The starting design is an antibody Fv modelled against a DUF3658 domain-containing protein from Pseudomonadota, possibly just one domain of it. Its heavy chain (HC) lies against a helix, its light chain (LC) covers a loop, and the two chains meet around a phenylalanine in that loop.

Target: MSSTDALDNFILDAVDSSWQKVAMVVAKAITDQGLEFPKSEDDAEFVASRIRLLVQAGHLEAAGDVSNWRFSEIRRAAISAGAA

Starting design: VH: EVQLQESGPSLVKPSQTLSLTCSVTGDSITDNIWSWIRKFPGNKLEYMGYILNERLIFYHPSLKSRISITRDTSKNQHYLQLSSVTTEDTATYYCANEDDGYWGEGTLVTVSA VL: DIVLTQSPATLSVTPGDSVSLSCRASQSVSRYLHWYQQKSHESPRLLIKYATQLQSGIPSRFSGSGSGTDFTLSINSVETEDFGMYFCQQLSTDLITFGGGTKLEIK

Structure prediction before any mutation:
């Protein structure tokens, strides 16, 4: 099992200050050969859950509700405190 | 410049599978979300689904039992298959880049005996 | 399903007029509303995403406003190339729907 730290770092490295589709970041993560996921879980939903946590923690900003991740966007927060 | 072009048969018989190709030029399909939308007679639009890659595909719930969206990255193409068609599937079918919101020119498919 | 009702169905104007096109949702869609333009014999193109965000390359005479259930696309000083169909689209749920469209035509 890869640590959730590795996935969180992958997400943060894939997302810059420009708005990006959450679904694109999910797709890249689930096809990355260096990441491992819980065996009995939907990989895409697991990645989406980590993205929601990174938004809640102020590392990412969301356009819209990240619970509807198939159609929402994210970007890096300007500072760790979530400033634009 | 990114361009999208739909192609496939213009006439399909009921109960057959409708198969369309979206050819993309000017950029690689691997870095975008590619969708299919159709427009019925009377200008009613219906979102059908999208593909990012083989592990992440979305199908509109109203079509989930009949739809398949696939891609071939070596040809820079994506494909729509809609099974068990009826005359109610007669529409102009568009492929689109989800990020840019740019659609292809569309192709009319008529389902008729 | 969330129904989007666009009004008016047809709007006839003279170039130079400023206009507002309405899209009303049957329930709240927050800001998950896009606006598209389709001119005669052309492909649709995205104008506004998430109710207010002007798409890159779209002239600044276009703007969007609203949230929840009531949305407006505004065109300040209509130009001859602006005539055509305008559609709204909501993406607040997996059951994505479009409005019926407003035709903008020359008076």
């Amino acid at each position: 099992m890869s640590s959730t730290d590795a996935l969180d770092n992958f997400i943060l490295d894939a997302v810059d200050s420009s708005w990006q589709k959450v679904a694109m970041v999910v797709a890249k993560a689930i096809t990355d050969q260096g990441l491992e996921f819980p065996k009995s879980e939907d990989d895409a939903e697991f990645v989406a859950s980590r993205i929601r946590l990174l938004v809640q923690a102020g590392h990412l900003e969301a356009a819209g509700d990240v619970s509807n991740w198939r159609f929402s966007e994210i970007r890096r927060a300007a500072i760790s405190a979530g400033a634009a | 410049e990114v361009q999208l072009q739909e192609s496939g048969p213009s006439l399909v018989k009921p109960s057959q599978t409708l198969s369309l190709t979206c050819s993309v030029t000017g950029d690689s399909i691997t870095d975008n979300i590619w969708s299919w939308i159709r427009k019925f007679p009377g200008n009613k639009l219906e979102y059908m689904g999208y593909i990012l890659n083989e592990r992440l595909i979305f199908y509109h719930p109203s079509l989930k039992s009949r739809i398949s969206i696939t891609r071939d990255t070596s040809k820079n193409q994506h494909y729509l298959q809609l099974s068990s068609v009826t005359t109610e599937d007669t529409a102009t079918y568009y492929c689109a880049n989800e990020d840019d919101g740019y659609w292809g020119e569309g192709t009319l498919v008529t389902v008729s005996a | 399903d969330i129904v989007l009702t666009q009004s008016p169905a047809t709007l006839s104007v003279t170039p130079g007029d400023s206009v507002s096109l309405s899209c009303r949702a049957s329930q709240s869609v927050s800001r998950y509303l896009h606006w598209y333009q389709q001119k005669s014999h052309e492909s649709p193109r995205l104008l506004i995403k998430y109710a207010t965000q002007l798409q890159s390359g779209i002239p600044s005479r276009f703007s969007g406003s609203g949230s929840g259930t009531d949305f407006t696309l505004s065109i300040n000083s209509v130009e001859t190339e602006d005539f055509g169909m305008y559609f709204c689209q909501q993406l607040s749920t997996d059951l994505i729907t479009f409005g019926g469209g407003t035709k903008l035509e020359i008076k």

All structures and binding outcomes here are computational estimates, and none has been measured. Numbering is sequential along each chain and follows no antibody scheme. Binder residues carry HC or LC, and unprefixed residues are the target's.

HC L52 and HC L56 cover the helix around A23 and A27, while HC R55 forms a salt bridge with D43. F71 is surrounded by HC Y47, HC Y50, HC F58, LC L91 and LC I96. LC Y32 rests on G64 and D65, and LC K49 pairs with E73. Each round is compared with the reference, the best design up to that point.

Round 1 tries HC L52Y in CDR-H2, which is predicted to be neutral. Leucine contacts A23, M24 and A27, and tyrosine keeps only the latter two. HC I33 picks up A23 and M24, while HC L56 loses V26. The larger ring seems to redistribute the packing without improving it, and the reference stays.

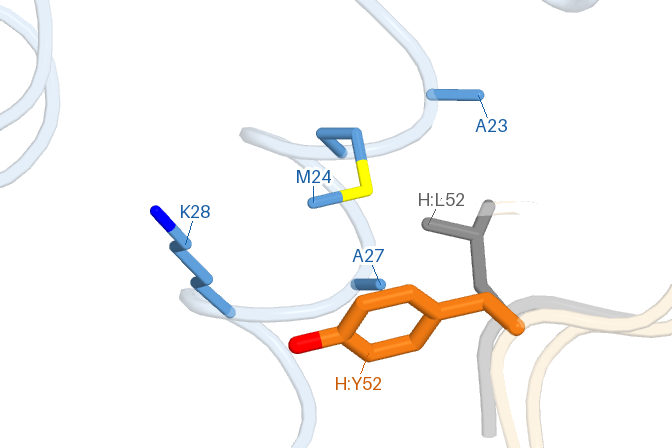
HC L52Y beside A23, M24, A27 and K28, with the old side chain gray, the new one orange and target residues blue. The close-ups each come from a single predicted structure, whose polar contacts are dashed; the text follows the consensus of the predictions, so the two can differ.

Round 2 introduces LC Y50L in CDR-L2, and predicted binding is weaker. Tyrosine hydrogen-bonds to the F71 backbone and lies against E73. Leucine has no hydroxyl to offer, which may explain the loss, but its placement is too uncertain to interpret. Tyrosine is kept.

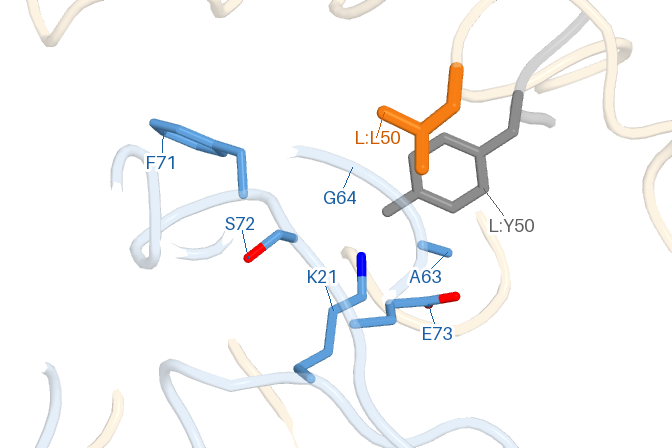
LC Y50L with K21, A63, G64, F71, S72 and E73.

In round 3, HC D31V in CDR-H1 ranks about level with the reference. Both side chains only graze M24, so exchanging a charge for a nonpolar group probably matters little at this edge. The mutation is not retained.

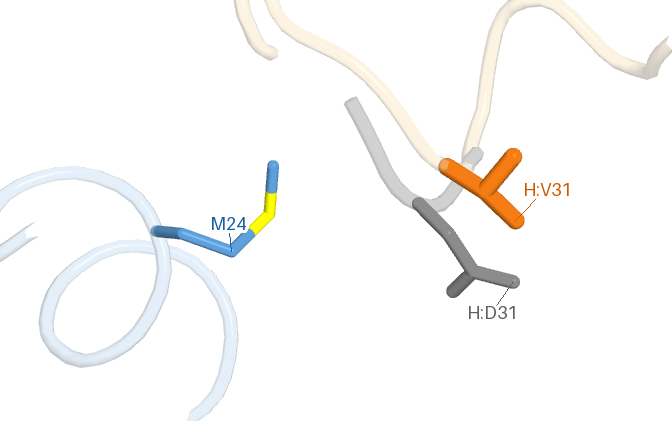
HC D31V next to M24.

Round 4 combines LC R31N + LC L91T and outperforms the reference in silico. In CDR-L1, arginine has no consistent target contact, whereas asparagine brushes G64 and D65. In CDR-L3, threonine preserves leucine's packing on F71 and its main-chain hydrogen bond to N68. LC K49 also ends up near the like-charged K21. These contacts do not clearly explain the gain, and neither mutation can be credited alone. Both enter the reference.

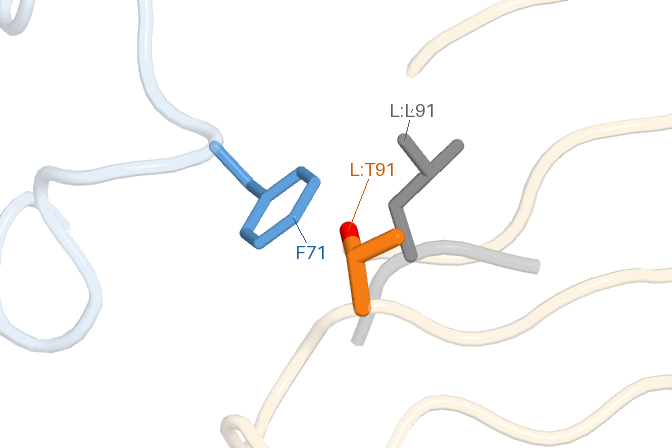
LC L91T next to F71.

Round 5 tests HC F58D in CDR-H2, and predicted binding is much weaker. Phenylalanine lies against R70 and F71. Aspartate might seem a good partner for the arginine, but the variant yields no reliable pose. Replacing a broad nonpolar surface beside F71 with a small charge is the likely problem, and the mutation is dropped.

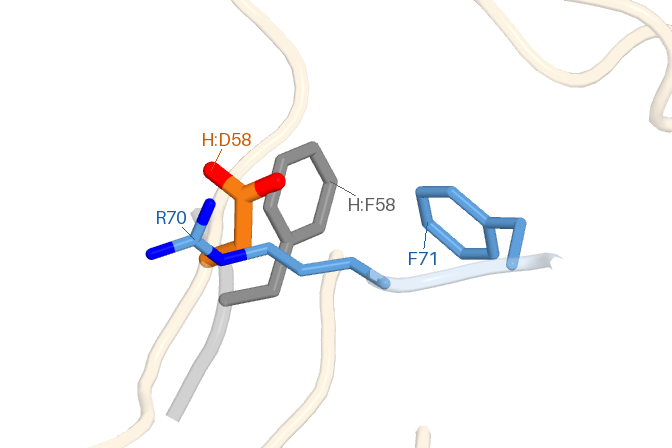
HC F58D with R70 and F71.

Round 6 applies LC Y50L to the updated reference, where it ranks worse. Tyrosine here contacts A63, G64 and E73 and bonds to the F71 backbone. Leucine holds A63 and E73 and reaches W19, but gives up G64 and the hydrogen bond. Nonpolar contact apparently cannot make up for them, so tyrosine stays.

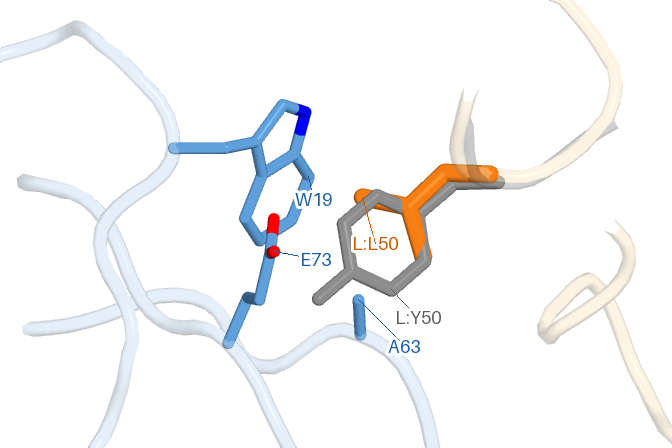
LC Y50L with W19, A63 and E73, the old binder overlaid on the new pose.

Round 7 makes HC D99V in CDR-H3, which is predicted to be strongly deleterious. In the reference, aspartate packs against K21 and forms a salt bridge with it, despite the nearby negative E73. Valine gives no dependable pose and is rejected. The charge pair probably outweighs the repulsion from E73.

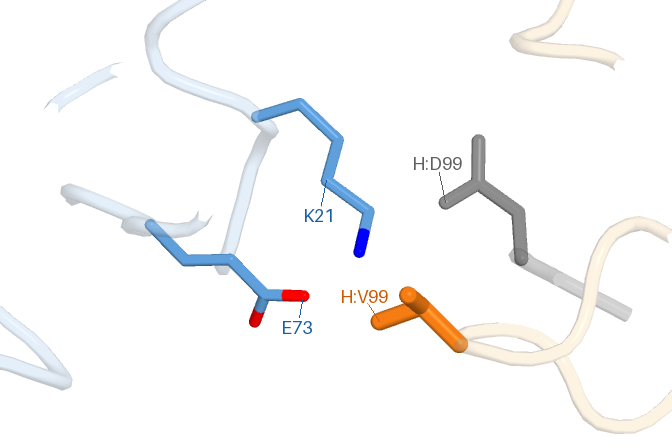
HC D99V with K21 and E73, the variant overlaid on the earlier design's pose.

In round 8, LC Y32F in CDR-L1 is inferior by the score. Phenylalanine still lies on G64 and D65 and touches S72, but the hydrogen bonds to S72 and the D65 backbone disappear. Packing on N68 and F71 goes too, as does the contact of HC L56 with A23. The hydroxyl appears to anchor the ring to this polar loop, and the reference is unchanged.

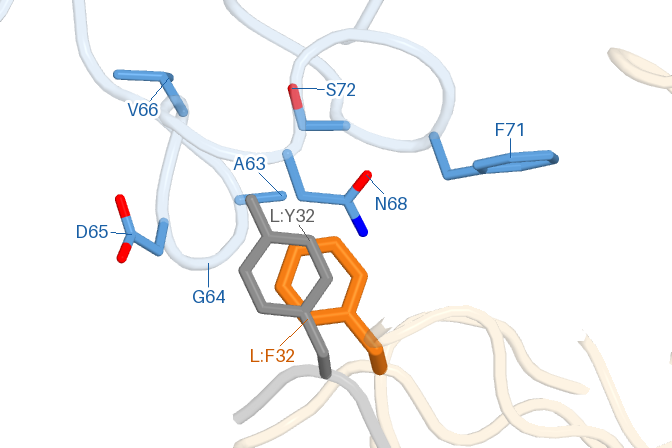
LC Y32F with A63, G64, D65, V66, N68, F71 and S72.

Round 9 brings LC L95A to CDR-L3, and predicted binding is stronger. Neither side chain has a persistent target contact. However, LC Y32 trades its packing and backbone bond at D65 for a bond to the S67 backbone. Any benefit is presumably indirect, perhaps through how the LC loops settle. Alanine joins the reference.

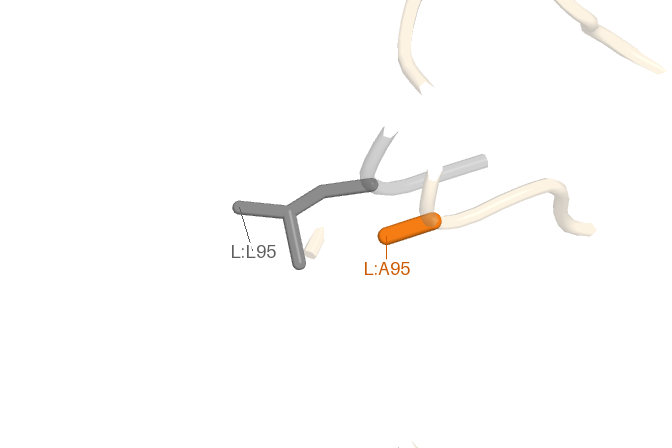
LC L95A, with no target residue close enough to draw.

Round 10 tries LC Y32F on this new background, and it underperforms in silico. Tyrosine now makes hydrogen bonds to G64, D65, S67, N68 and S72, none of which phenylalanine can form. The ring still packs on the loop and LC S92 gains a main-chain bond to N68, while HC L56 again loses A23. This reinforces the case for the hydroxyl, which is kept.

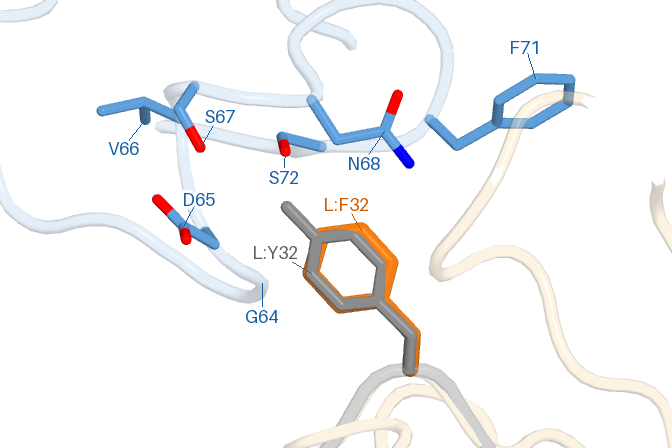
LC Y32F with G64, D65, V66, S67, N68, F71 and S72.

Round 11 pairs LC T93F + LC D94A in CDR-L3 and ranks far worse. LC position 93 only skims N68 with either residue, while alanine loses aspartate's slight contacts with R70 and F71. LC Y32 shifts back toward D65, releasing the S67 and N68 backbones, and HC R55 loses T31. Removing a negative charge near R70 or adding bulk could each disturb the fit. The pair is discarded with the cause unresolved.

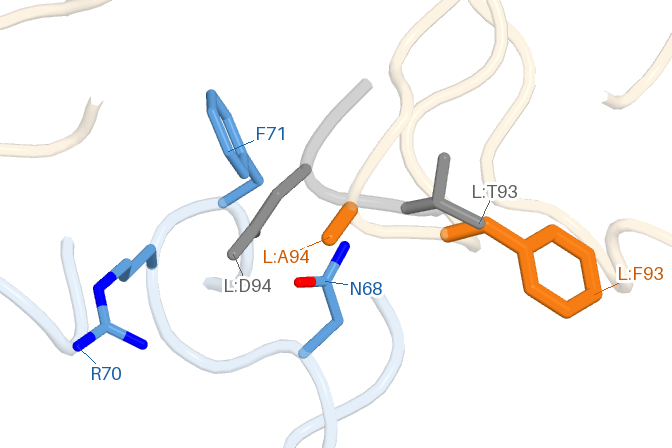
LC T93F + LC D94A with N68, R70 and F71.

Round 12 tests HC Y50R + LC D94H, which is markedly inferior by the score. In CDR-H2, arginine retains tyrosine's bond to the R70 backbone and its contact with F71, and the histidine packs against R70. Yet the pose shifts: HC Y47 and HC F58 lose F71, and HC L56 loses A23. Both mutations make the surroundings of R70 more positive, a plausible shared cause. Neither is kept.

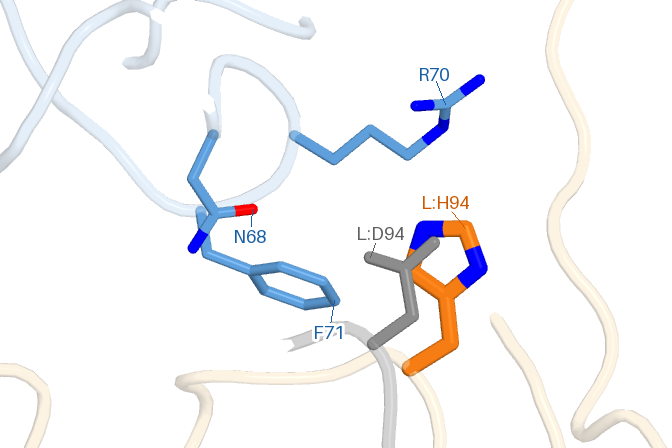
LC D94H with N68, R70 and F71.

In round 13, HC D31Y + HC L52I leaves predicted binding about the same. Tyrosine only brushes M24, and isoleucine covers A23, M24 and A27 just as leucine does. HC L56 loses A23 and LC Y32 loses its backbone bonds to S67 and N68, with no evident net cost. The reference stands.

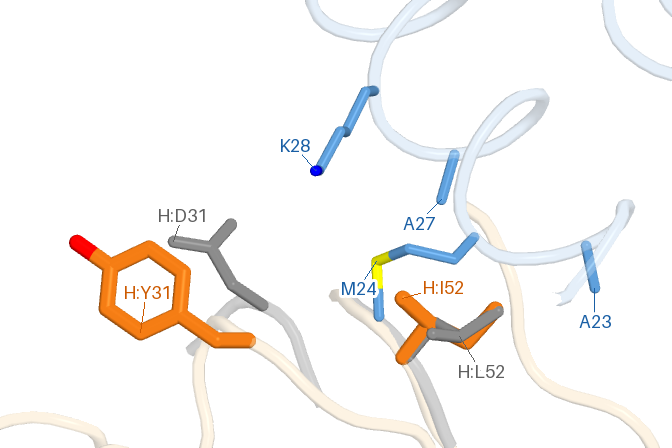
HC D31Y + HC L52I with A23, M24, A27 and K28.

Round 14 makes HC R55K in CDR-H2, which is predicted to be deleterious. Lysine keeps the positive charge and the packing on I30 and T31, but loses both the D43 salt bridge and the bond to the I30 backbone. Added packing of HC D99 on K21 does not compensate. Arginine stays, its longer, forked side chain probably being better able to reach both partners.

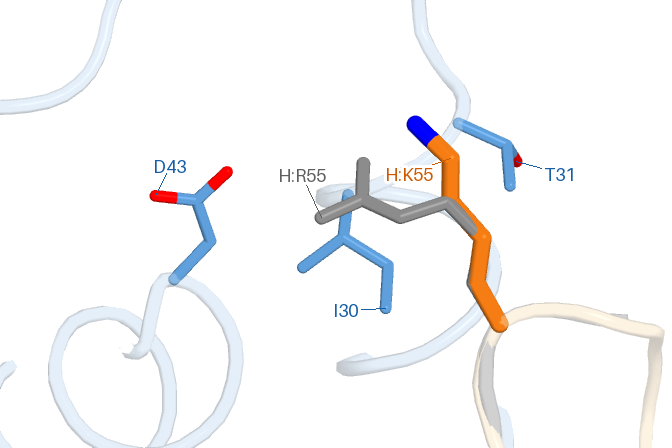
HC R55K with I30, T31 and D43.

Round 15 tries HC L52V, and predicted binding is much stronger. Valine still contacts A23, M24 and A27, while new packing appears between HC I33 and M24, HC Y50 and A23, and LC Y50 and S72. A smaller side chain may let its neighbours settle closer to the target, which would fit the lack of gain with the larger tyrosine and isoleucine. Valine enters the reference.

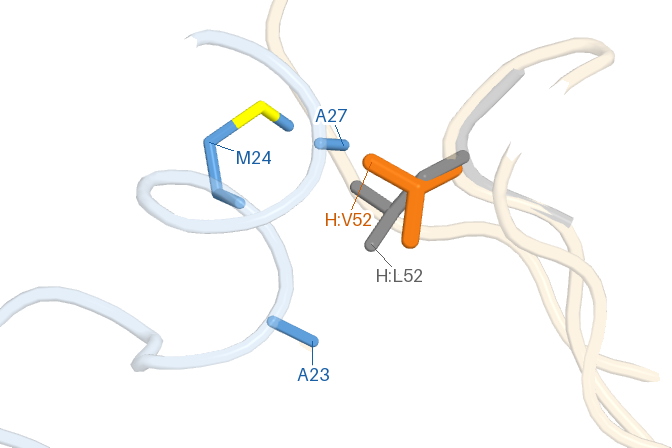
HC L52V with A23, M24 and A27.

Round 16 combines HC Y50V + HC R55Y and underperforms badly in silico. Valine loses A23 and the R70 backbone bond, and only grazes F71. The new tyrosine touches T31 but neither I30 nor D43. HC Y47 and HC F58 also lose F71, and new contacts with W69, D65 and N68 do not offset this. Both sites lose anchoring contacts, so the cost cannot be assigned to one, and the pair is rejected.

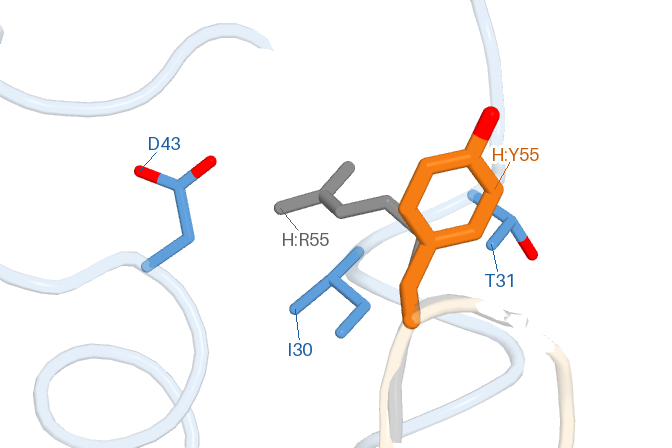
HC R55Y with I30, T31 and D43.

The best design is the round 15 reference, carrying HC L52V + LC R31N + LC L91T + LC L95A. It ranks far better than the start, and its interface is predicted with confidence.

Final design: VH: EVQLQESGPSLVKPSQTLSLTCSVTGDSITDNIWSWIRKFPGNKLEYMGYIVNERLIFYHPSLKSRISITRDTSKNQHYLQLSSVTTEDTATYYCANEDDGYWGEGTLVTVSA VL: DIVLTQSPATLSVTPGDSVSLSCRASQSVSNYLHWYQQKSHESPRLLIKYATQLQSGIPSRFSGSGSGTDFTLSINSVETEDFGMYFCQQTSTDAITFGGGTKLEIK

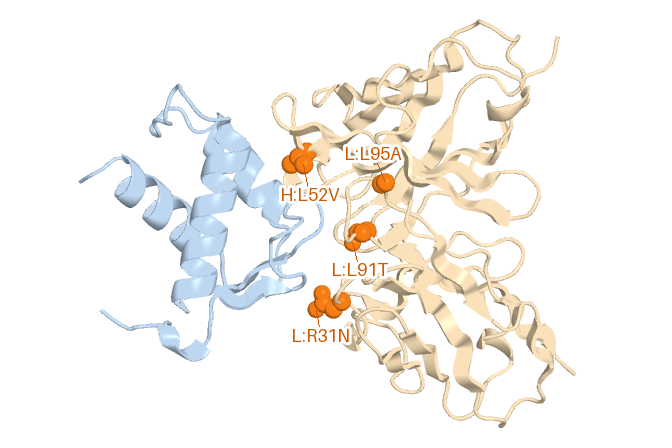
The whole final complex, with the target pale blue, the binder pale orange and side chains that differ from the start as orange spheres.

For this target, the predictions favor an aromatic enclosure around F71, built from HC Y47, HC Y50 and HC F58. Against the helix at A23, M24 and A27, they favor a compact valine at HC 52, flanked by the nonpolar HC I33 and HC L56. The stretch from G64 to E73 suits tyrosines at LC 32 and LC 50, which both pack and hydrogen-bond. Charges are best matched with arginine at HC 55 for D43 and aspartate at HC 99 for K21, while LC K49 pairs with E73 but is never varied. Alanine is preferred at LC 95, asparagine at LC 31 and threonine at LC 91 are supported only as a pair, and HC 31 appears tolerant.

The predictions argue against removing the LC tyrosine hydroxyls, breaking the salt bridges to K21 or D43, and placing a charge in the F71 enclosure. Replacing HC Y50 or LC D94 also looks risky, though each is changed only alongside another mutation.